Interviewer: The target is the aminodeoxyfutalosine deaminase/imidazolonepropionase-like composite domain-containing protein.

Its sequence is: MRTIHAGTLLRTTPDAEPRPGQGVLVSGDRVEAVGPLDELTGAYPQVRVRHWAGTLGPALVHDGPLPAAPTPRERVHALFRLGVAAVPAARLTDPDLRAAALRSHVAVPATPAPRVLTVGVRADLAVFAPDGTCLATVVAGRLLHRTT

The starting nanobody is: QVQLVETGGGLVQPGGSLRLSCTASGFTISDNGMRWVRQAPGKGLEWLSGIRSSSGTTTYADSVKGRFTISRDNAKNTLYLQMNSLQPDDTAVYFCAADPGDSGGVLKSLWGIRYWGQGTQVTVSS

Computed backbone of the complex, before any changes:
């Protein structure tokens, strides 16, 4: 299944200047294309477009304190509400939390290096409103968190 | 190696004040957006305040505006949080955090944070 995600702005890295008029084509669990939204919609006229009122970019790698919740599954969902799709191995010392994270396709990299949103990478995306609210989190192409 | 170390936490009575410090090594704080974030017992992460790298523009969460003041001393490579009129609801672990791209800017969020300190405990109790 393919979906085009379009934010008000796009950042392909955390420090990139955000750009308007861009979209990300997701196919299965991968990023298939990144570019001008009008070019993507023209090339793929039957693909659904999801519009977000925020800045779209790669989902976060979280090397900070982990959120608390009553169960490991709820703790993983709390990460998705923060726009997180990766937690370095050193942070996942609780085996029940690690197992829940892996079941939900949270990546467990060796280092906290930030991700780059380029063609061919796993489709891990997050959208942040200007007020800092995480509007959506996409993990391996699946929309696992959204607000309105 | 990048490191952030928070100090200055402790036990204080309601209405009291504390000043938290965060000393950075391995990078220059004035080249980063810097933030204070807290986690109350059993709760998620709450962004409190940020300071932009170049302009020094500060932002605050509504819950702490008027009571907390973020500042930095670039010569000492140290970030500060002055906390006044503390209440029991302010009980938490307080973290300093760095955003090398200053990508959050004045955004009231955790976006772009790359480095975190280990935290310092603040307890407000009579």
């Amino acid at each position: 299944m393919r979906t085009i995600h379009a934010g008000t702005l796009l950042r392909t890295t955390p420090d990139a200047e955000p750009r308007p008029g861009q979209g990300v084509l997701v196919s299965g669990d991968r990023v298939e294309a990144v570019g001008p939204l009008d070019e993507l919609t023209g090339a793929y006229p039957q693909v659904r477009v999801r519009h977000w009122a925020g800045t779209l970019g790669p989902a976060l790698v979280h090397d900070g304190p982990l959120p608390a919740a009553p169960t490991p599954r709820e703790r993983v969902h709390a990460l998705f509400r923060l726009g997180v799709a990766a937690v370095p191995a050193a942070r996942l010392t609780d085996p029940d939390l690690r197992a829940a994270a892996l079941r939900s396709h949270v990546a467990v990299p060796a280092t906290p290096a930030p991700r780059v949103l380029t063609v061919g990478v796993r489709a891990d995306l997050a959208v942040f409103a200007p007020d800092g609210t995480c509007l959506a989190t996409v993990v391996a192409g699946r929309l696992l968190h959204r607000t309105t | 190696q990048v490191q952030l170390v928070e100090t200055g936490g402790g036990l204080v009575q309601p209405g009291g004040s504390l000043r938290l410090s965060c000393t950075a090594s391995g990078f220059t704080i004035s080249d980063n957006g810097m933030r204070w974030v807290r986690q109350a017992p059993g709760k998620g992460l709450e962004w409190l305040s940020g300071i932009r790298s170049s302009s020094g523009t500060t932002t605050y969460a509504d819950s702490v505006k008027g009571r907390f003041t973020i500042s930095r001393d670039n010569a000492k490579n140290t970030l500060y949080l002055q906390m006044n009129s503390l209440q029991p609801d302010d009980t938490a672990v307080y973290f300093c955090a760095a955003d090398p791209g200053d990508s959050g800017g004045v955004l009231k969020s955790l976006w772009g944070i790359r480095y975190w300190g280990q935290g310092t405990q603040v307890t407000v109790s009579s």

Designer: Every structure and outcome here is a model's prediction, plausible but not confirmed by measurement.

Interviewer: Are Leu107→Phe and Lys108→Arg, in the binder's CDR3 loop, likely to strengthen binding?

Designer: No, the pair is predicted to be neutral, so the starting design remains the parent, the one to beat. Leucine rests against the target's Pro130, whereas phenylalanine finds no lasting partner. Arginine keeps the positive charge and lies against the target's Asp131, which lysine only grazes.

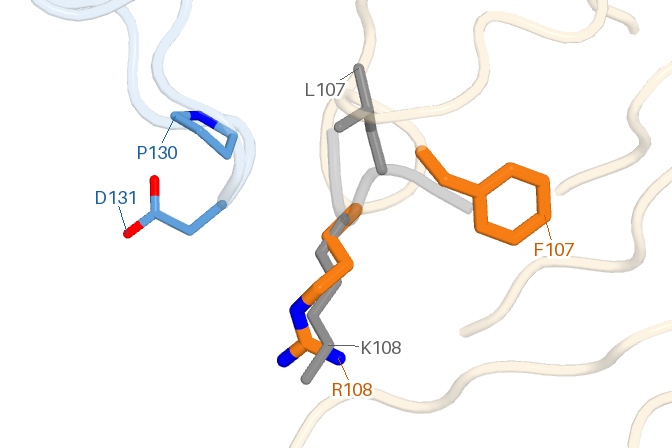
Leu107→Phe and Lys108→Arg, with old side chains gray, new ones orange, and the target's Pro130 and Asp131 blue. Dashes in these pictures mark polar contacts in a single prediction; the text counts only contacts that most of the models share.

Interviewer: Where does Leu110→Phe, also in CDR3, land relative to the parent?

Designer: Above it in the predictions, so it becomes the new parent. Both side chains meet Leu82, on a target helix. The larger aromatic ring probably covers that hydrophobic spot more fully.

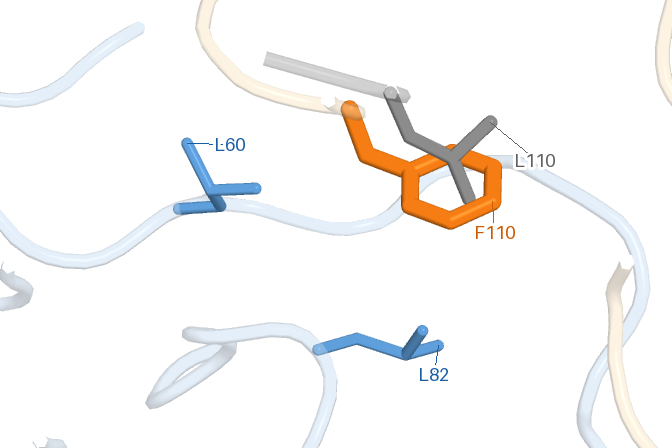
Leu110→Phe, with the target's Leu60 and Leu82.

Interviewer: Would Ser103→Arg with Trp111→Met, both in CDR3, leave the nanobody binding any differently?

Designer: Yes, more strongly, the model predicts, and both carry forward. Serine only brushes the target's Arg11. Arginine lies against the target's Arg11 and Asp15, hydrogen bonds to the Asp15 backbone and forms a salt bridge with Glu17, so its charge seems to suit this acidic stretch. Tryptophan spreads over the target's Arg11, Gly57, Leu60 and Phe128, while the slimmer methionine keeps just Phe128. Neither mutation can take the credit alone.

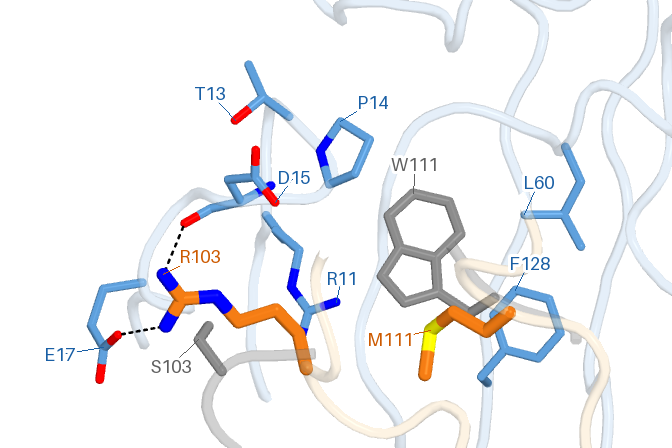
Ser103→Arg and Trp111→Met, with target residues including Arg11, Asp15, Glu17, Leu60 and Phe128.

Interviewer: Would Met111→Gly help or hurt the interaction?

Designer: It is predicted to hurt badly. Methionine leans on Phe128, in a target strand, but glycine only skims the target's Leu60, Phe128 and Gly132. The binder's Arg103 also stops resting on the target's Asp15, and the binder's Ser109 leaves Phe128. Removing the side chain probably leaves a gap and loosens the loop.

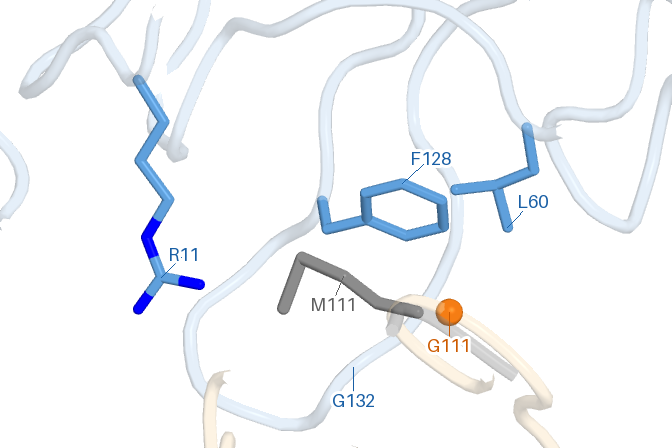
Met111→Gly, with the target's Arg11, Leu60, Phe128 and Gly132.

Interviewer: Is the combination of Arg103→Ser, Lys108→Phe and Met111→Trp likely to strengthen binding?

Designer: No, it is expected to weaken it greatly. Serine hydrogen bonds with the target's Arg11 and Pro14, but arginine's links to Asp15 and Glu17 are gone. Phenylalanine gives up lysine's contact with the target's Asp131 and hardly reaches Gly132. Tryptophan keeps the target's Phe128 and adds Arg11 and Gly57, while the binder's Ser109 loses Phe128. The blame cannot be divided among the three.

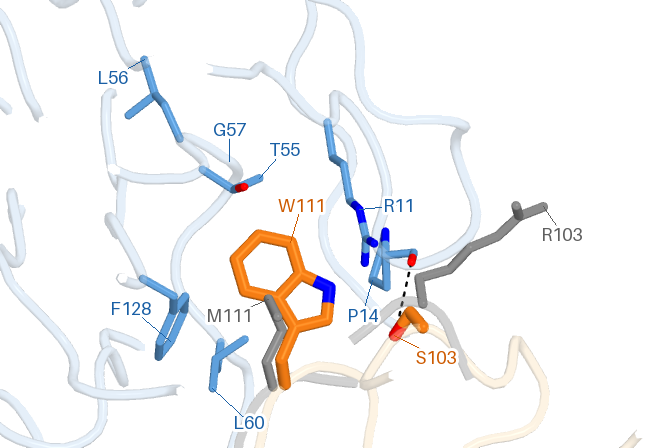
Arg103→Ser and Met111→Trp, with target residues including Arg11, Pro14, Gly57 and Phe128.

Interviewer: Where does the CDR3 mutant with Phe110→Ala and Arg114→Asn land?

Designer: Below the parent, and in a different predicted pose. Alanine loses the ring's contact with the target's Leu82. Arginine rests on the target's Pro114, whereas asparagine meets the target's Leu60, hydrogen bonds to His62 and pairs backbone to backbone with Val61 and Asp63. These new bonds apparently fail to make up for what the two mutations remove.

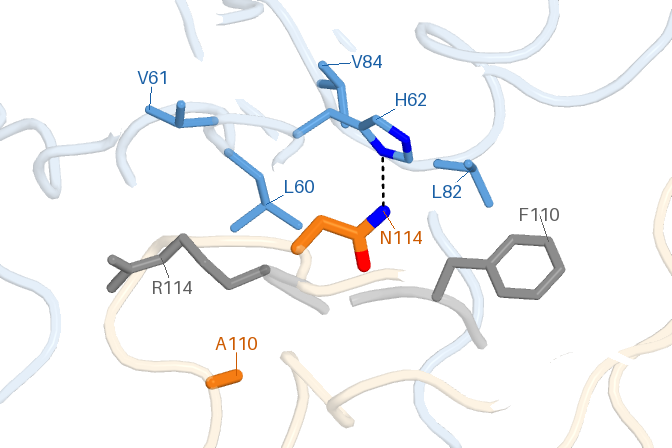
Phe110→Ala and Arg114→Asn, with the old binder laid onto the new pose beside the target's Leu60, Val61, His62, Leu82 and Val84.

Interviewer: Would Gly104→Pro, in CDR3, make the nanobody bind any differently?

Designer: No, essentially no differently in the model, so the parent stays. Glycine has no steady partner, and with proline the backbone hydrogen bonds to the target's Arg11. The loop seems to tolerate a stiffer residue here without clearly gaining from it.

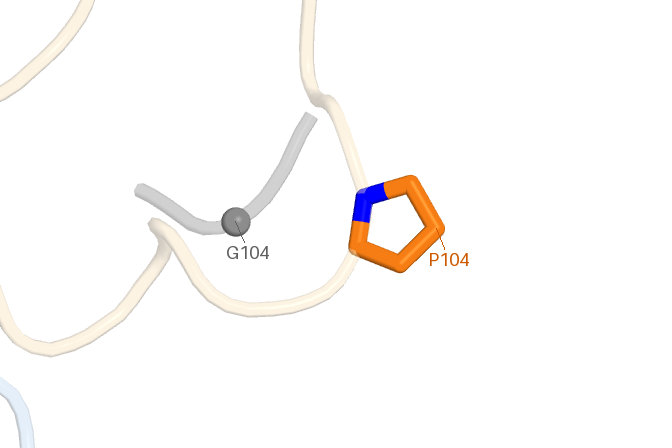
Gly104→Pro, with the old binder laid onto the new pose.

Interviewer: Would Arg114→Tyr help or hurt?

Designer: Hurt, and by a wide predicted margin. Tyrosine keeps arginine's contact with the target's Pro114 and adds Pro112. Elsewhere, the binder's Val106 gains the target's Pro130, and the binder's Ser109 loses the target's Phe128. Aromatic rings often sit well on proline, so the contacts hardly explain the drop. The lost positive charge may matter.

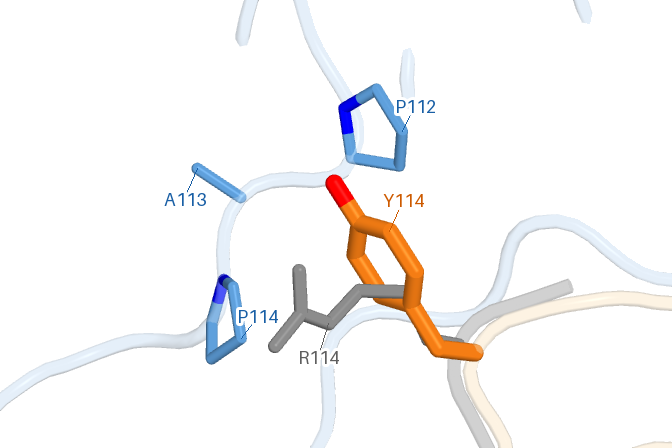
Arg114→Tyr, with the target's Pro112, Ala113 and Pro114.

Interviewer: Is Lys108→Thr likely to strengthen binding?

Designer: No, the prediction is weaker binding. Lysine lies against the target's Asp131, while threonine settles on Phe128 instead. The binder's Ser109 trades that same Phe128 for a hydrogen bond to the backbone of the target's Gly132. A short, neutral side chain is probably a poor substitute for a long, positive one beside an aspartate.

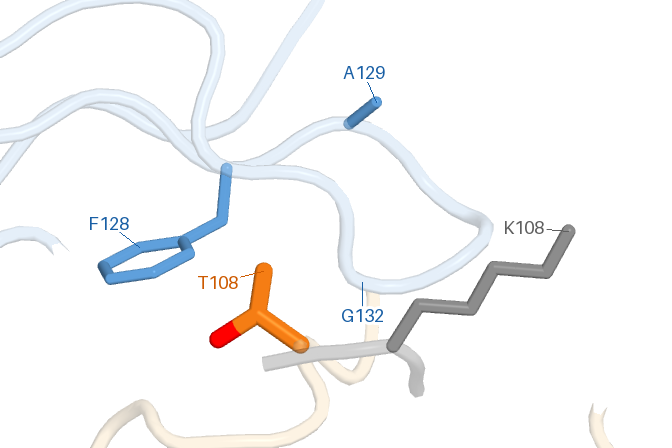
Lys108→Thr, with the old binder laid onto the new pose beside the target's Phe128, Ala129 and Gly132.

Interviewer: Where does Leu107→Ile with Lys108→Ser land relative to the parent?

Designer: Below it, as modelled. Leucine's faint touch on the target's Pro130 disappears with isoleucine, though the binder's Val106 takes up that residue. Serine hydrogen bonds to the backbone of the target's Asp131 but, unlike lysine, offers it no opposite charge. That fits the threonine result, although isoleucine may contribute.

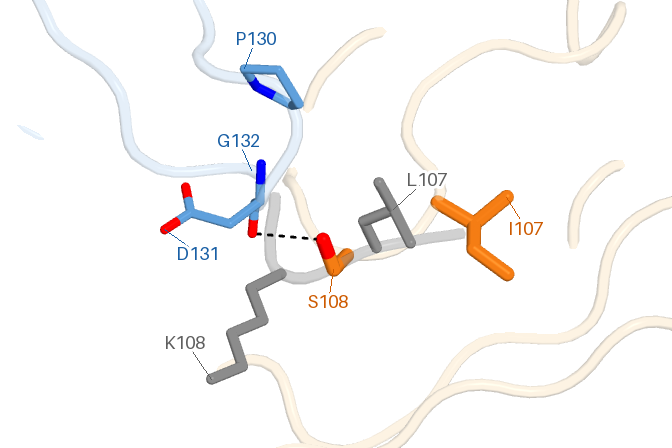
Leu107→Ile and Lys108→Ser, with the target's Pro130, Asp131 and Gly132.

Interviewer: Would Arg103→Lys leave the nanobody binding any differently?

Designer: No, predicted binding is about the same, and arginine stays. Lysine holds none of arginine's contacts with the target's Arg11, Asp15 and Glu17, while the binder's Val106 gains the target's Pro130. Those particular arginine contacts therefore look dispensable. A positive charge near the acidic residues may be enough.

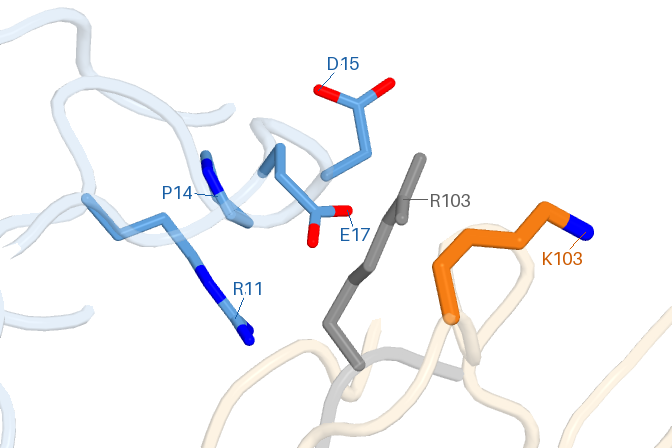
Arg103→Lys, with the target's Arg11, Pro14, Asp15 and Glu17.

Interviewer: Would Gly104→Pro, Ser109→Gly and Met111→Gln, together in CDR3, help or hurt?

Designer: Help, according to the model, and this mutant becomes the parent. Proline lightly touches the target's Arg11, where glycine has no stable contact. At binder position 109, serine rests on the target's Phe128 and Gly132, while glycine only grazes Gly132. Glutamine, similar in length to methionine, keeps the contact with Phe128. These contacts don't explain the gain. Moving flexibility along the loop might favor its bound shape, but proline alone is neutral and neither other mutation is isolated.

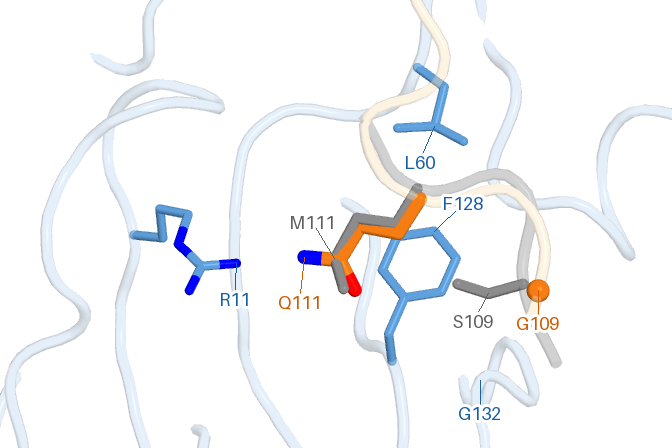
Ser109→Gly and Met111→Gln, with the target's Arg11, Leu60, Phe128 and Gly132.

Interviewer: Is Phe110→Ser likely to strengthen binding?

Designer: No, it is predicted to weaken it severely. Small, polar serine scarcely reaches the target's Leu82, which the ring covers, and the pose shifts. The binder's Gln111 picks up the target's Leu82 and Thr133, and the binder's Arg114 meets the target's Pro14. Meanwhile, the binder's Lys43 loses its backbone hydrogen bond with the target's Ala68, and the binder's Lys108 leaves the target's Asp131. The ring seems to anchor the wider interface.

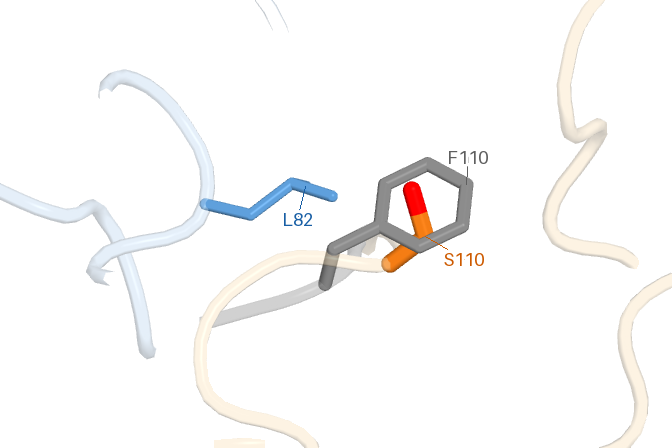
Phe110→Ser, with the old binder laid onto the new pose beside the target's Leu82.

Interviewer: Where does the Gln111→Trp mutant land?

Designer: Below the parent in the predictions. Tryptophan keeps glutamine's contact with the target's Phe128 and adds Arg11 and Thr55, so touching more of the target is no guarantee of improvement. Since glycine also fares poorly here, the site probably prefers a flexible side chain of medium size.

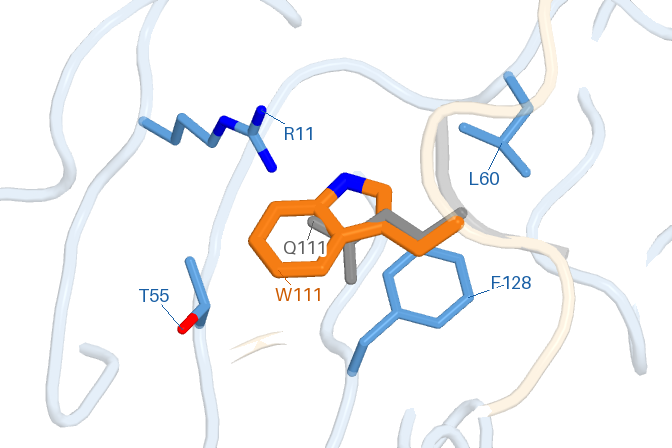
Gln111→Trp, with the target's Arg11, Thr55, Leu60 and Phe128.

Interviewer: Would Asn32→His, in CDR1, make the nanobody bind any differently?

Designer: Yes, it is expected to bind more strongly, and the mutation joins the parent. Neither asparagine nor histidine stays in touch with the target, so the contacts offer no explanation. An indirect effect on loop shape is possible.

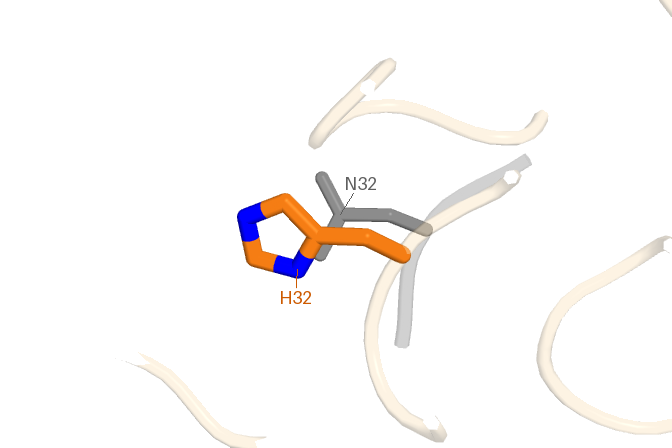
Asn32→His in the binder, with no target residue near enough to be drawn.

Interviewer: Would Arg114→His help or hurt the interaction?

Designer: Hurt a great deal, the model suggests. In this parent, arginine only brushes the target's Pro112 and Pro114, and histidine actually sits more firmly on Pro114. Histidine is shorter and mostly uncharged, so charge or reach may count for more than that contact.

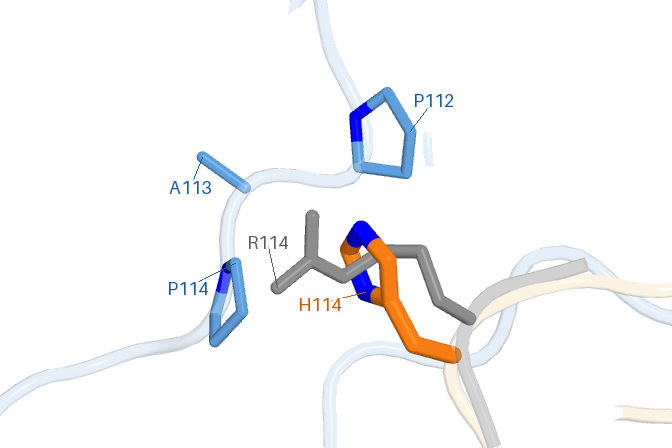
Arg114→His, with the target's Pro112, Ala113 and Pro114.

Interviewer: Is Arg114→Gly likely to strengthen binding?

Designer: No, predicted binding is far weaker. Glycine loses even the light touch on the target's Pro112 and Pro114, which seems too little to account for the drop. Asparagine, tyrosine, histidine and glycine all give up arginine's charged group, which may support longer-range attraction or the loop's own structure.

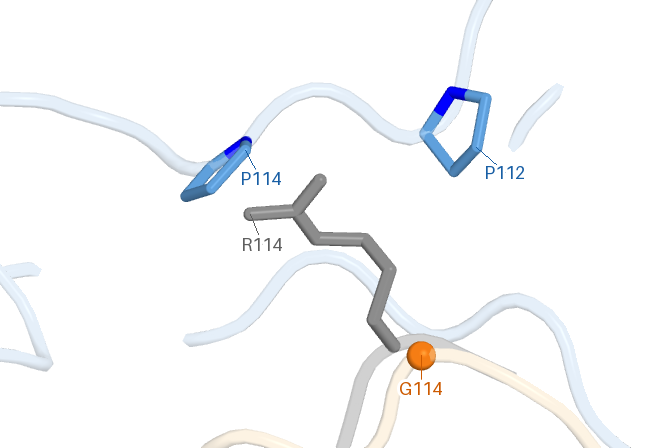
Arg114→Gly, with the target's Pro112 and Pro114.

Interviewer: Where does Lys108→Gln land relative to the parent?

Designer: Far below it, as computed. Lysine lies against the target's Asp131, while glutamine only skims Asp131 and Gly132. Glutamine retains much of lysine's length without its charge, which strengthens the case for an electrostatic role.

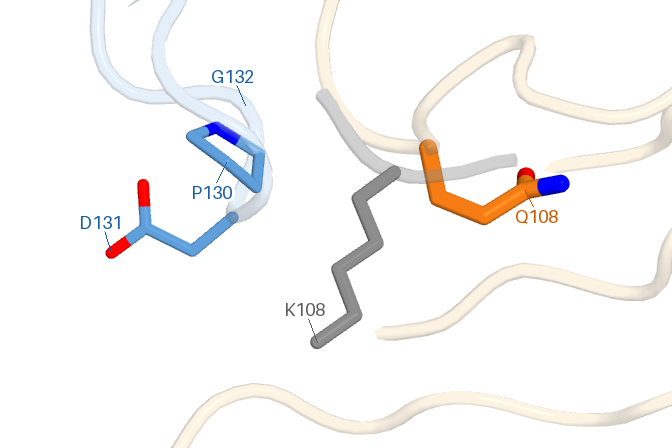
Lys108→Gln, with the target's Pro130, Asp131 and Gly132.

Interviewer: Which design comes out best overall?

Designer: The one carrying Asn32→His, Ser103→Arg, Gly104→Pro, Ser109→Gly, Leu110→Phe and Trp111→Gln. It is predicted to bind far better than the starting nanobody, and its interface is modelled with confidence.

Its sequence is: QVQLVETGGGLVQPGGSLRLSCTASGFTISDHGMRWVRQAPGKGLEWLSGIRSSSGTTTYADSVKGRFTISRDNAKNTLYLQMNSLQPDDTAVYFCAADPGDRPGVLKGFQGIRYWGQGTQVTVSS

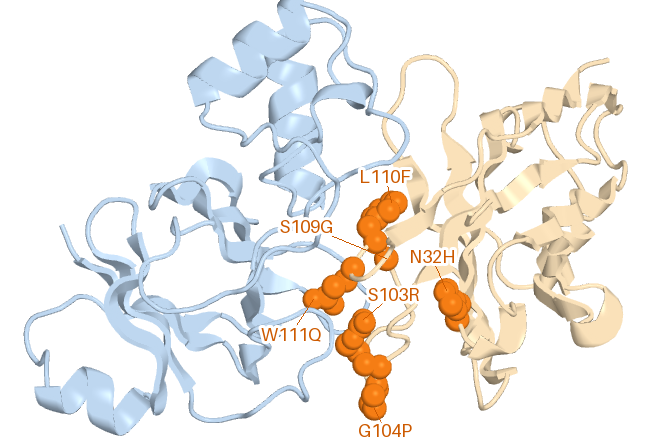
The whole final complex, with the target pale blue, the binder pale orange and the side chains that differ from the start as orange spheres.

Interviewer: What does this target want from a binder?

Designer: The predictions favor an interface shared between the framework and CDR3. The framework holds one target loop: the binder's Trp116 lies along the target's His62 to Pro65, and the binder's Leu45 and Phe95 also meet that proline. The binder's Gln39 and Lys43 hydrogen bond to the target backbone at Leu66 and Ala68, respectively. No mutant tests those positions.

In CDR3, the predictions favor a large hydrophobic ring at 110 against the target's Leu82, a positive side chain at 108 beside the target's Asp131, and a medium, flexible one such as glutamine or methionine at 111 on the target's Phe128. Arginine and lysine do about equally well at 103, near the target's Asp15 and Glu17. The binder's Arg114 and His32 are favored for reasons the contacts leave open, while its Pro104 and Gly109 show a benefit only as a set with Gln111.

The model disfavors removing the positive charge at binder positions 108 or 114, shrinking 110, and putting glycine or tryptophan at 111, even when the replacement makes new contacts.